# Mutating an antibody Fv against the putative tautomerase XF_1725

The target is the putative tautomerase XF_1725 from Pseudomonadota: MPHVVVKMFPGPSEDKKRALADRITEALIESIGSANESVSVAIQEVPSTRWMADVYRPDIEPNMSKLYKRPGYKPF

The starting Fv, with VH and VL each numbered sequentially: VH: EVQLVESGGGLVQPGGSLRLSCAASGFTFSEHLMNWVRQAPGKGLEWVSWIIISGDTTYYADSVKGRFTISRDNAKNSLSLQMNSLRDEDTAVYYCARLLSLSRRNDMGVWGQGTTVTVSS VL: DIQMTQSPSSVSASVGDRVTITCRASQGIEYVLAWYQQKPGKAPKFLIYAASKLASGVPSRFSGSGSGTDFTLTISSLQPEDFATYYCLQRYNNAYTFGGGTKVEIK

Folding the sequences together gives this model.
Amino acid sequence: MPHVVVKMFPGPSEDKKRALADRITEALIESIGSANESVSVAIQEVPSTRWMADVYRPDIEPNMSKLYKRPGYKPF
Amino acid sequence: EVQLVESGGGLVQPGGSLRLSCAASGFTFSEHLMNWVRQAPGKGLEWVSWIIISGDTTYYADSVKGRFTISRDNAKNSLSLQMNSLRDEDTAVYYCARLLSLSRRNDMGVWGQGTTVTVSS
Amino acid sequence: DIQMTQSPSSVSASVGDRVTITCRASQGIEYVLAWYQQKPGKAPKFLIYAASKLASGVPSRFSGSGSGTDFTLTISSLQPEDFATYYCLQRYNNAYTFGGGTKVEIK
Repeated sequence: MPHVVVKMFPGPSEDKKRALADRITEALIESIGSANESVSVAIQEVPSTRWMADVYRPDIEPNMSKLYKRPGYKPF
Repeated sequence: EVQLVESGGGLVQPGGSLRLSCAASGFTFSEHLMNWVRQAPGKGLEWVSWIIISGDTTYYADSVKGRFTISRDNAKNSLSLQMNSLRDEDTAVYYCARLLSLSRRNDMGVWGQGTTVTVSS
Repeated sequence: DIQMTQSPSSVSASVGDRVTITCRASQGIEYVLAWYQQKPGKAPKFLIYAASKLASGVPSRFSGSGSGTDFTLTISSLQPEDFATYYCLQRYNNAYTFGGGTKVEIK
């Protein structure tokens, strides 16, 4: 039962966010054999002024060694 | 050019076995979930099986569970279907296919031309 | 498993006619539905994904609609190359299911 939360800056249209969720769902089906009905995808828009406080410090920095894909940017 | 080419069909007696193969070219085979779909003479399409990109998770239609085994070799760009304990109702044209219902980029559904399996006493 | 009931099983029509084909799912599948076209002796060809979106190269006279359980494929003005059998496909659960097909024939 995969549940995916994408945190990103505001900007993409509702159509682009739906398309992103559909592609994430398809990737889970093809990579790990999930059924479409078993997948949920949430998209949380985080202002760039809050990124370090709300995303980087709580989610990324403490888990850096466990990430399967790491950021190419550094804290600012 | 994207191509899927099936082979290995033929005439077999009930209870017999066949192994179908599918050669893929013109796309990154290892990035796609693959399917077998069959069509009995004069009948509609019936999905048979799928296999995920790594090859370790598979799913089968109830009508073939326990008798058919789907597999893939990503190094050789090939998909296979081992069919055992064949029955008259397995007589069909067998297609290997990329099936689409949600896809956006590379939206072309790709099907082979099919290989014919005839199960007859 | 999710059954896909496709209707009608056949339709006779003339060039220029509007043709409507339906699929009904035995449970909600949201918009996870595709349409395929098959001509005799040929492999199926992809037409529509996500219930309503046209595949690349598909003429605009084809359209799809619906969500949940009831879906429609419409050909607004039938052309000679459109005489074929049409199938819907669901991939909402692990056991993928085609509809029974609709054969569009020359009247």

All structures and binding effects here are computed, and experiments might show something different.

## VL N93->A

VL N93, in CDR-L3, only grazes target A35 and E37. Alanine is predicted to leave binding essentially unchanged, so the starting design remains the current lead. The same faint contacts persist, suggesting that the amide contributes little.

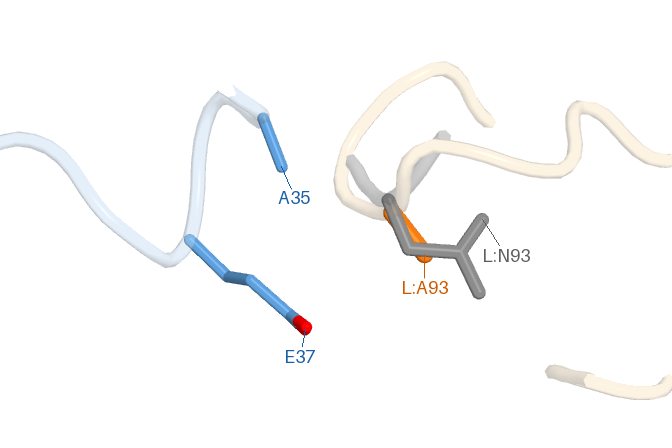
VL N93->A near target A35 and E37, with the old side chain gray, the new one orange and target residues blue. The close-ups each come from a single predicted structure, whose polar contacts are dashed; some don't hold up in repeat predictions, and the text doesn't count them.

## VH R105->Y / VL Y92->H

VH R105 in CDR-H3 just reaches target R23, while VL Y92 lies against target N36 and E37 and forms main-chain hydrogen bonds with them. The pair is predicted to weaken binding severely and is dropped. No reliable bound pose emerges. Disturbing the well-engaged tyrosine is a plausible cause, but the two mutations cannot be separated.

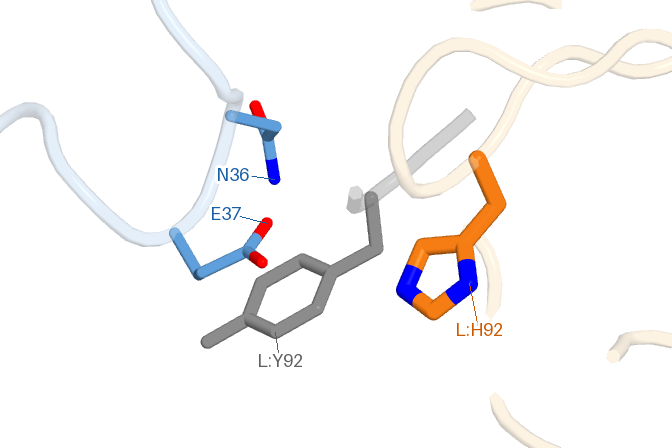
VL Y92->H beside target N36 and E37.

## VH I53->Y / VL Y31->I

VH I53 in CDR-H2 packs against target E30 and S31, with a main-chain hydrogen bond to E30. VL Y31 in CDR-L1 rests on target D22 and hydrogen-bonds to it. This mutant is computed to be strongly unfavorable, and the current lead stands. The Fv cannot be placed with confidence. Isoleucine lacks the hydroxyl suited to D22, and tyrosine may be too bulky at VH 53; either could be responsible.

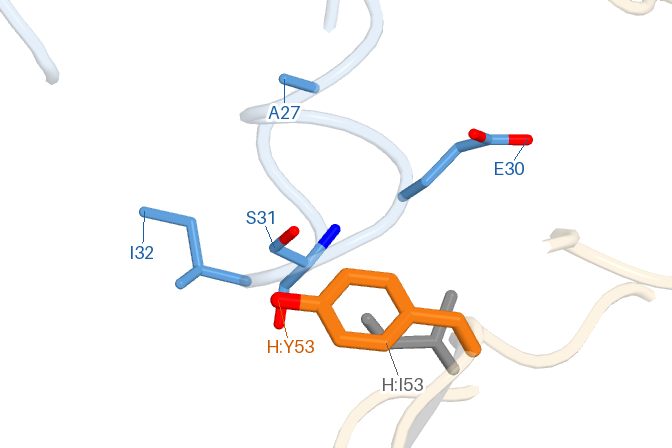
VH I53->Y laid onto the earlier pose, with target A27, E30, S31 and I32.

## VL N94->L

VL N94 sits against target A35. Leucine is predicted to strengthen binding, and this mutant becomes the current lead. The partner is still A35, whose methyl group offers an amide nothing to bond with. Removing a poorly satisfied amide may therefore matter as much as adding a hydrophobic group.

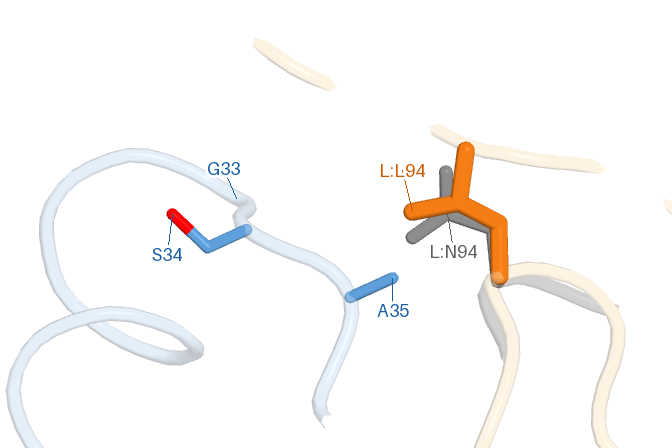
VL N94->L alongside target G33, S34 and A35.

## VH L33->K / VH R105->F

VH L33 in CDR-H1 contacts target I29 and E30, and its backbone hydrogen-bonds to E30. VH R105 lies near another positive charge, target R23. Together the mutations are computed to be unfavorable, and neither is kept. Lysine retains the leucine's contacts, while phenylalanine finds no lasting partner. Burying a charge beside I29 could be the cost, as could losing the arginine.

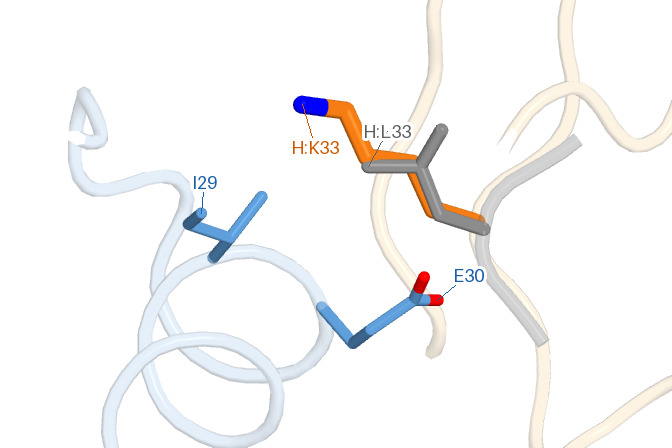
VH L33->K against target I29 and E30.

## VH I52->V

VH I52, in CDR-H2, leans on target E30 and I32. Trimming it to valine is computed to be about neutral, leaving the current lead in place. Valine touches E30 and S31 instead, so the extra carbon of isoleucine appears dispensable.

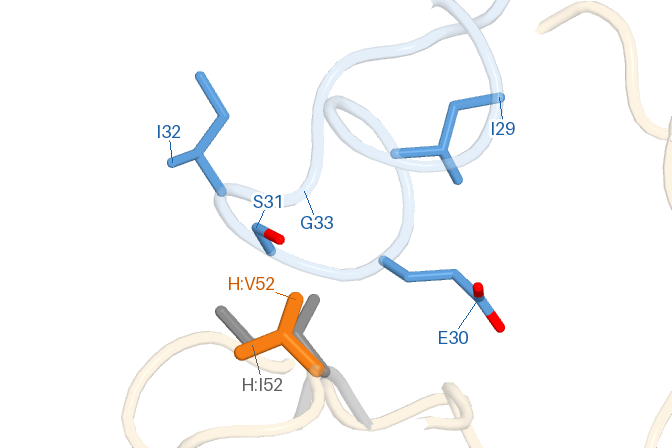
VH I52->V beside target residues I29 through G33.

## VH I52->L

The same isoleucine, against target E30 and I32, now becomes its isomer leucine. Binding is predicted to weaken sharply, and the mutant is discarded. With no dependable pose, the explanation rests on shape. Isoleucine and valine branch at the beta carbon, whereas leucine branches farther out, where there may be no room.

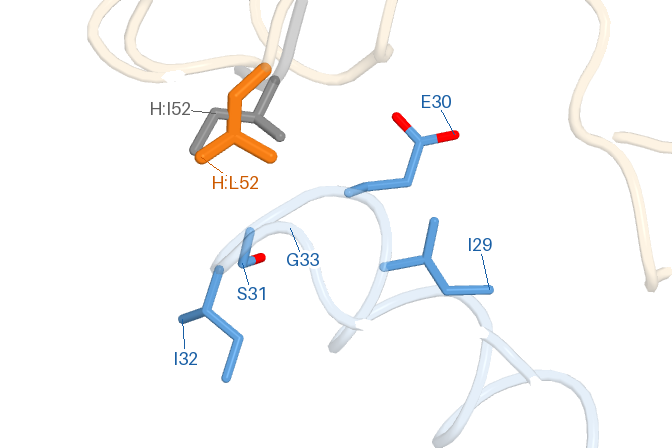
VH I52->L with target residues I29 through G33.

## VH I52->V / VL R91->Q

Valine again replaces VH I52 beside target E30 and I32, and glutamine replaces VL R91, which forms a salt bridge with target E26. The combination is computed to be favorable and becomes the current lead.

Valine contacts E30 and S31, and glutamine only brushes target N36. Meanwhile VH S103 in CDR-H3 gains backbone and side-chain hydrogen bonds to E26. Since valine alone is neutral, the gain probably comes from VL R91->Q. Removing the arginine may free the carboxylate for a better arrangement with CDR-H3, worth more than the salt bridge.

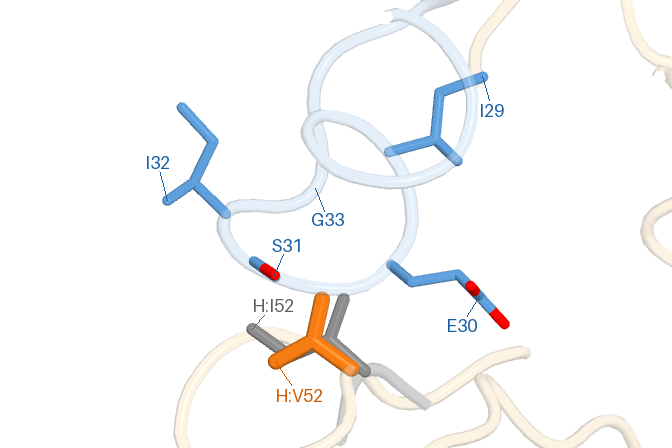
VH I52->V in the double mutant, with target residues I29 through G33.

## VH N106->R

VH N106 in CDR-H3 touches target E26 and hydrogen-bonds to it. Arginine is predicted to make little difference and is not adopted. It has no persistent target contact, but neighboring VH R105 picks up a salt bridge to E26, which may offset the loss.

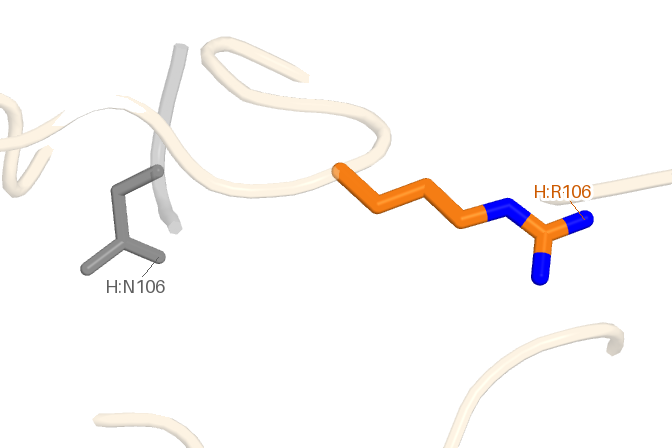
VH N106->R, with the old binder laid onto the new pose and no target residue near enough to draw.

## VH T57->S / VL N93->F

Both residues are peripheral: VH T57 skims target I32 and G33, and VL N93 skims target A35 and E37. The computed effect is roughly neutral, so the current lead stays. Serine keeps a faint contact with I32, and phenylalanine settles against E37. A nonpolar ring on a glutamate probably earns little, although the two effects could also cancel.

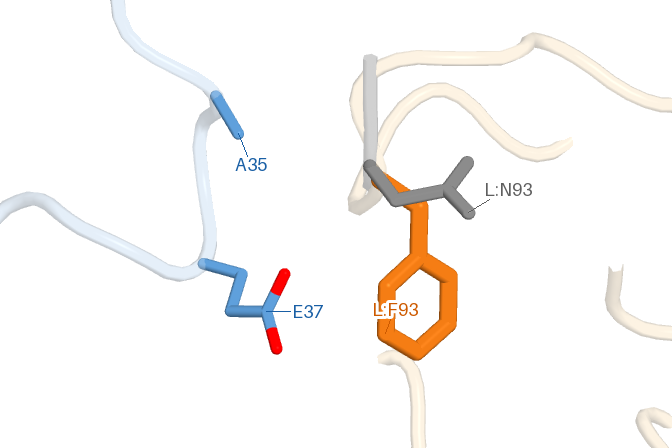
VL N93->F near target A35 and E37.

## VH V52->E

VH V52 rests against target E30 and S31. Glutamate here is computed to be highly unfavorable, and valine is retained. The complex has no trustworthy pose, but a partly buried carboxylate next to E30 would likely suffer both desolvation and charge repulsion.

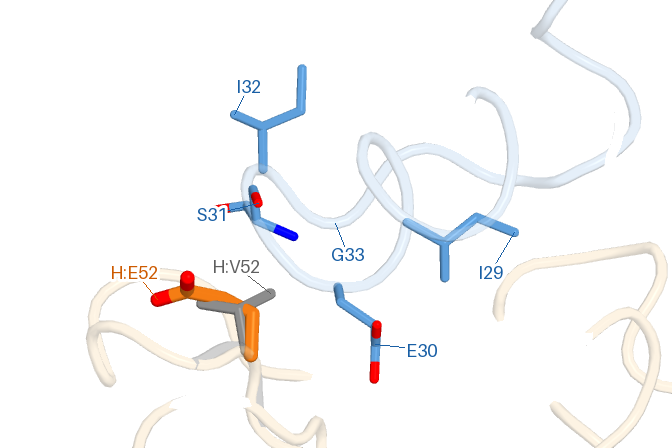
VH V52->E laid onto the earlier pose, with target residues I29 through G33.

## VH R105->Y / VH N106->K

In the current lead, VH R105 lies against target R23 despite their like charges, and VH N106 hydrogen-bonds to target E26. Replacing both is predicted to weaken binding, so the mutant is set aside.

Tyrosine packs against R23 and hydrogen-bonds to it, but lysine makes no stable contact. VH L100 also loses its packing with E26, as does VH S103 with target D22 and R23. A local gain seems to be outweighed by loosening across CDR-H3, and either mutation could cause that.

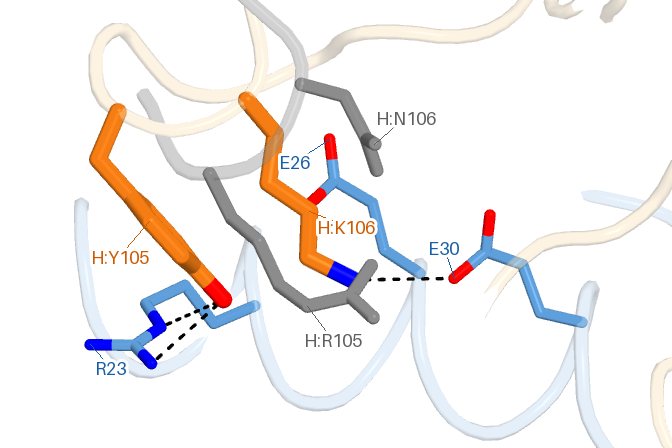
VH R105->Y / VH N106->K with target R23, E26 and E30.

## VL N93->A / VL L94->R

VL N93 lightly touches target A35 and E37, and VL L94 packs against A35. This pair is predicted to strengthen binding and is carried forward as the current lead.

Alanine keeps the same marginal contacts, while arginine only grazes target G33, A35 and E37. Alanine's neutrality in the starting design points toward arginine as the contributor, though the contacts do not explain the gain. Longer-range attraction to E37 is one possibility, and hydrophobic packing at VL 94 appears unnecessary.

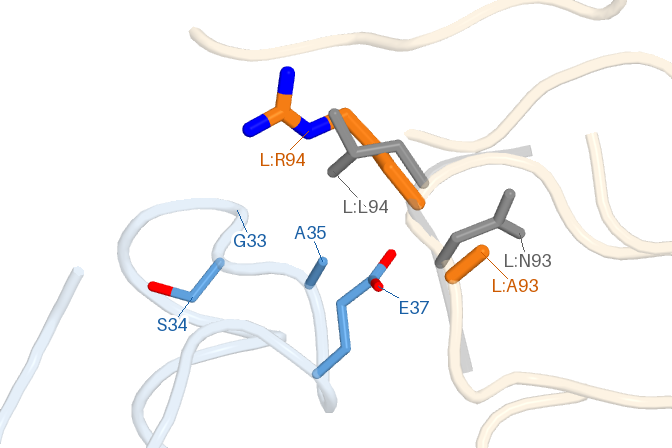
VL N93->A / VL L94->R near target G33, S34, A35 and E37.

## VH I53->H

VH I53 still contacts target E30 and S31 and bonds to the E30 main chain. Histidine is computed to be unfavorable, so isoleucine stays. The mutant preserves those contacts and adds a hydrogen bond to S31. However, VH L33 loses its backbone bond to E30, and VH S103 no longer packs against target D22 and R23. Accommodating the ring may shift the Fv on the helix.

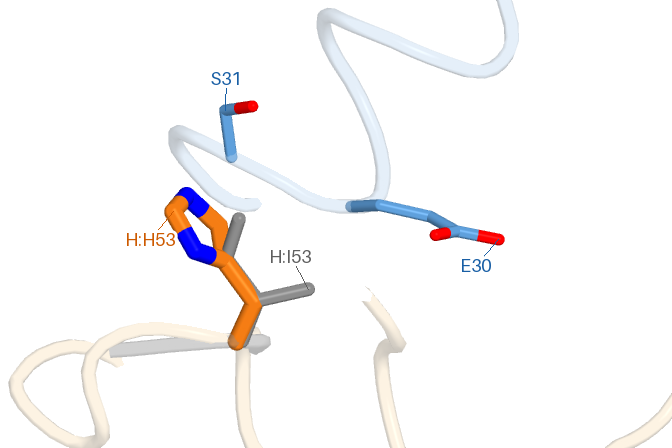
VH I53->H against target E30 and S31.

## VL Q91->R

VL Q91, which just brushes target N36, reverts to the original arginine. The reversion is predicted to weaken binding and is not kept. Arginine likewise brushes N36, without recovering its salt bridge. Packing is lost between VH L102 and target T25 and E26, and between VH S103 and target D22, while VH R104 approaches the like-charged target R23. This supports the idea that VL 91 acts through the seating of CDR-H3.

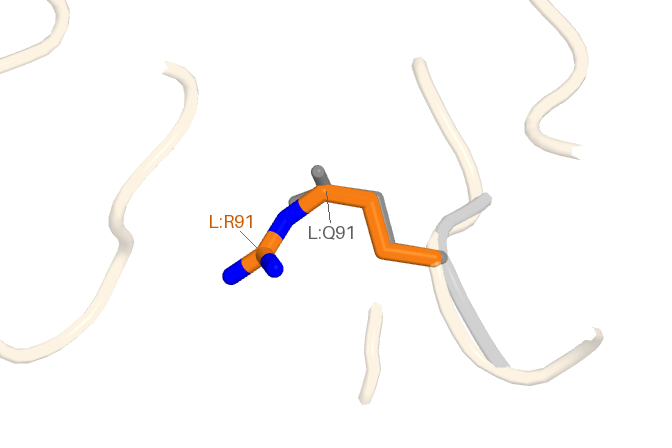
VL Q91->R, with no target residue close enough to draw.

## VH S103->L

VH S103 lies against target D22 and R23 and hydrogen-bonds to target E26 through both backbone and hydroxyl. With leucine, binding is predicted to weaken, and the current lead is unchanged. The packing survives, but the bonds to E26 disappear, along with the one from VH N106 and a salt bridge between VH R105 and target E30. The small hydroxyl side chain probably helps organize this polar network.

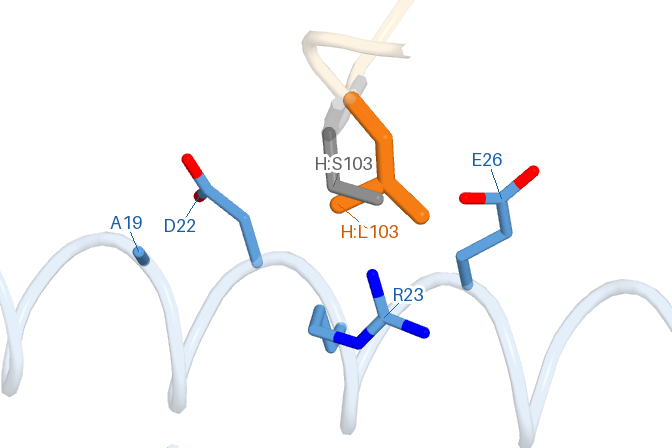
VH S103->L among target A19, D22, R23 and E26.

## VH T57->I / VH G109->D

VH T57 in CDR-H2 has only glancing contact with target I32 and G33, and VH G109 in CDR-H3 has no consistent contact. The mutant is computed to be very unfavorable and is dropped. Isoleucine now packs against I32 and aspartate stays off the target, but VH L100 loses its packing with target E26, I29 and E30. Replacing a glycine near the base of CDR-H3 may distort the loop, although neither mutation is tested alone.

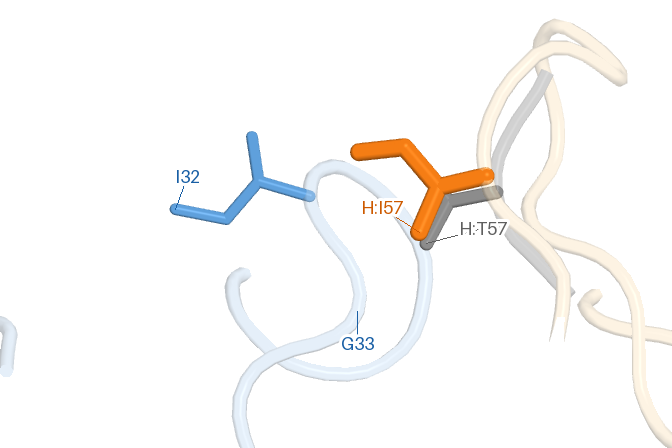
VH T57->I beside target I32 and G33.

## The final design: VH I52->V / VL R91->Q / VL N93->A / VL N94->R

The best design overall is the last current lead: VH: EVQLVESGGGLVQPGGSLRLSCAASGFTFSEHLMNWVRQAPGKGLEWVSWIVISGDTTYYADSVKGRFTISRDNAKNSLSLQMNSLRDEDTAVYYCARLLSLSRRNDMGVWGQGTTVTVSS VL: DIQMTQSPSSVSASVGDRVTITCRASQGIEYVLAWYQQKPGKAPKFLIYAASKLASGVPSRFSGSGSGTDFTLTISSLQPEDFATYYCLQQYARAYTFGGGTKVEIK

Together its mutations are predicted to strengthen binding greatly over the start, with moderate confidence in the modelled interface.

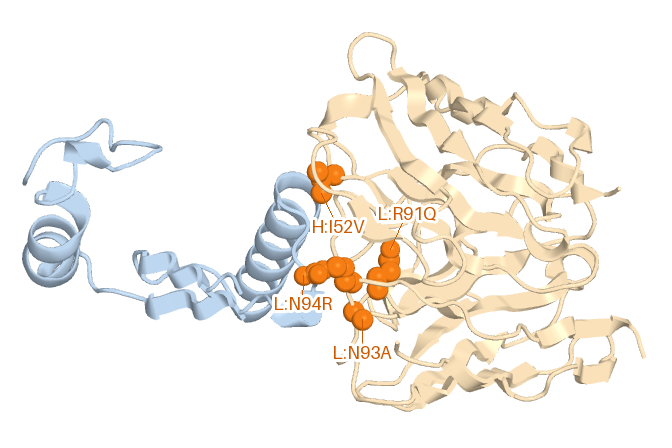
The final complex, with the target pale blue, the binder pale orange and side chains that differ from the start as orange spheres.

## What this target wants from a binder

The predictions favor nonpolar packing and well-placed hydrogen bonds along the acidic target helix from D22 to I32. Aliphatic VH L33, V52, I53, L100 and L102 supply much of the packing, with a beta-branched residue preferred at VH 52 and isoleucine over histidine at VH 53. Target E26 is best held by CDR-H3, through its backbone and the small polar VH S103 and N106, with glutamine rather than arginine at VL 91. VH R105 pairs with target E30.

The favored designs also keep VL Y31 on target D22 and VL Y92 on target N36 and E37, though neither tyrosine is mutated alone. VL 93 is tolerant, and VL 94 favors leucine over asparagine, and arginine further still when paired with VL A93.

The predictions argue against leucine or an acid at VH 52 and a bulky hydrophobe at VH 103. From double mutants only, they also caution against aromatics at VH 105 and aspartate at VH 109. Above all, they disfavor gaining a local contact at the expense of CDR-H3's fit on the helix.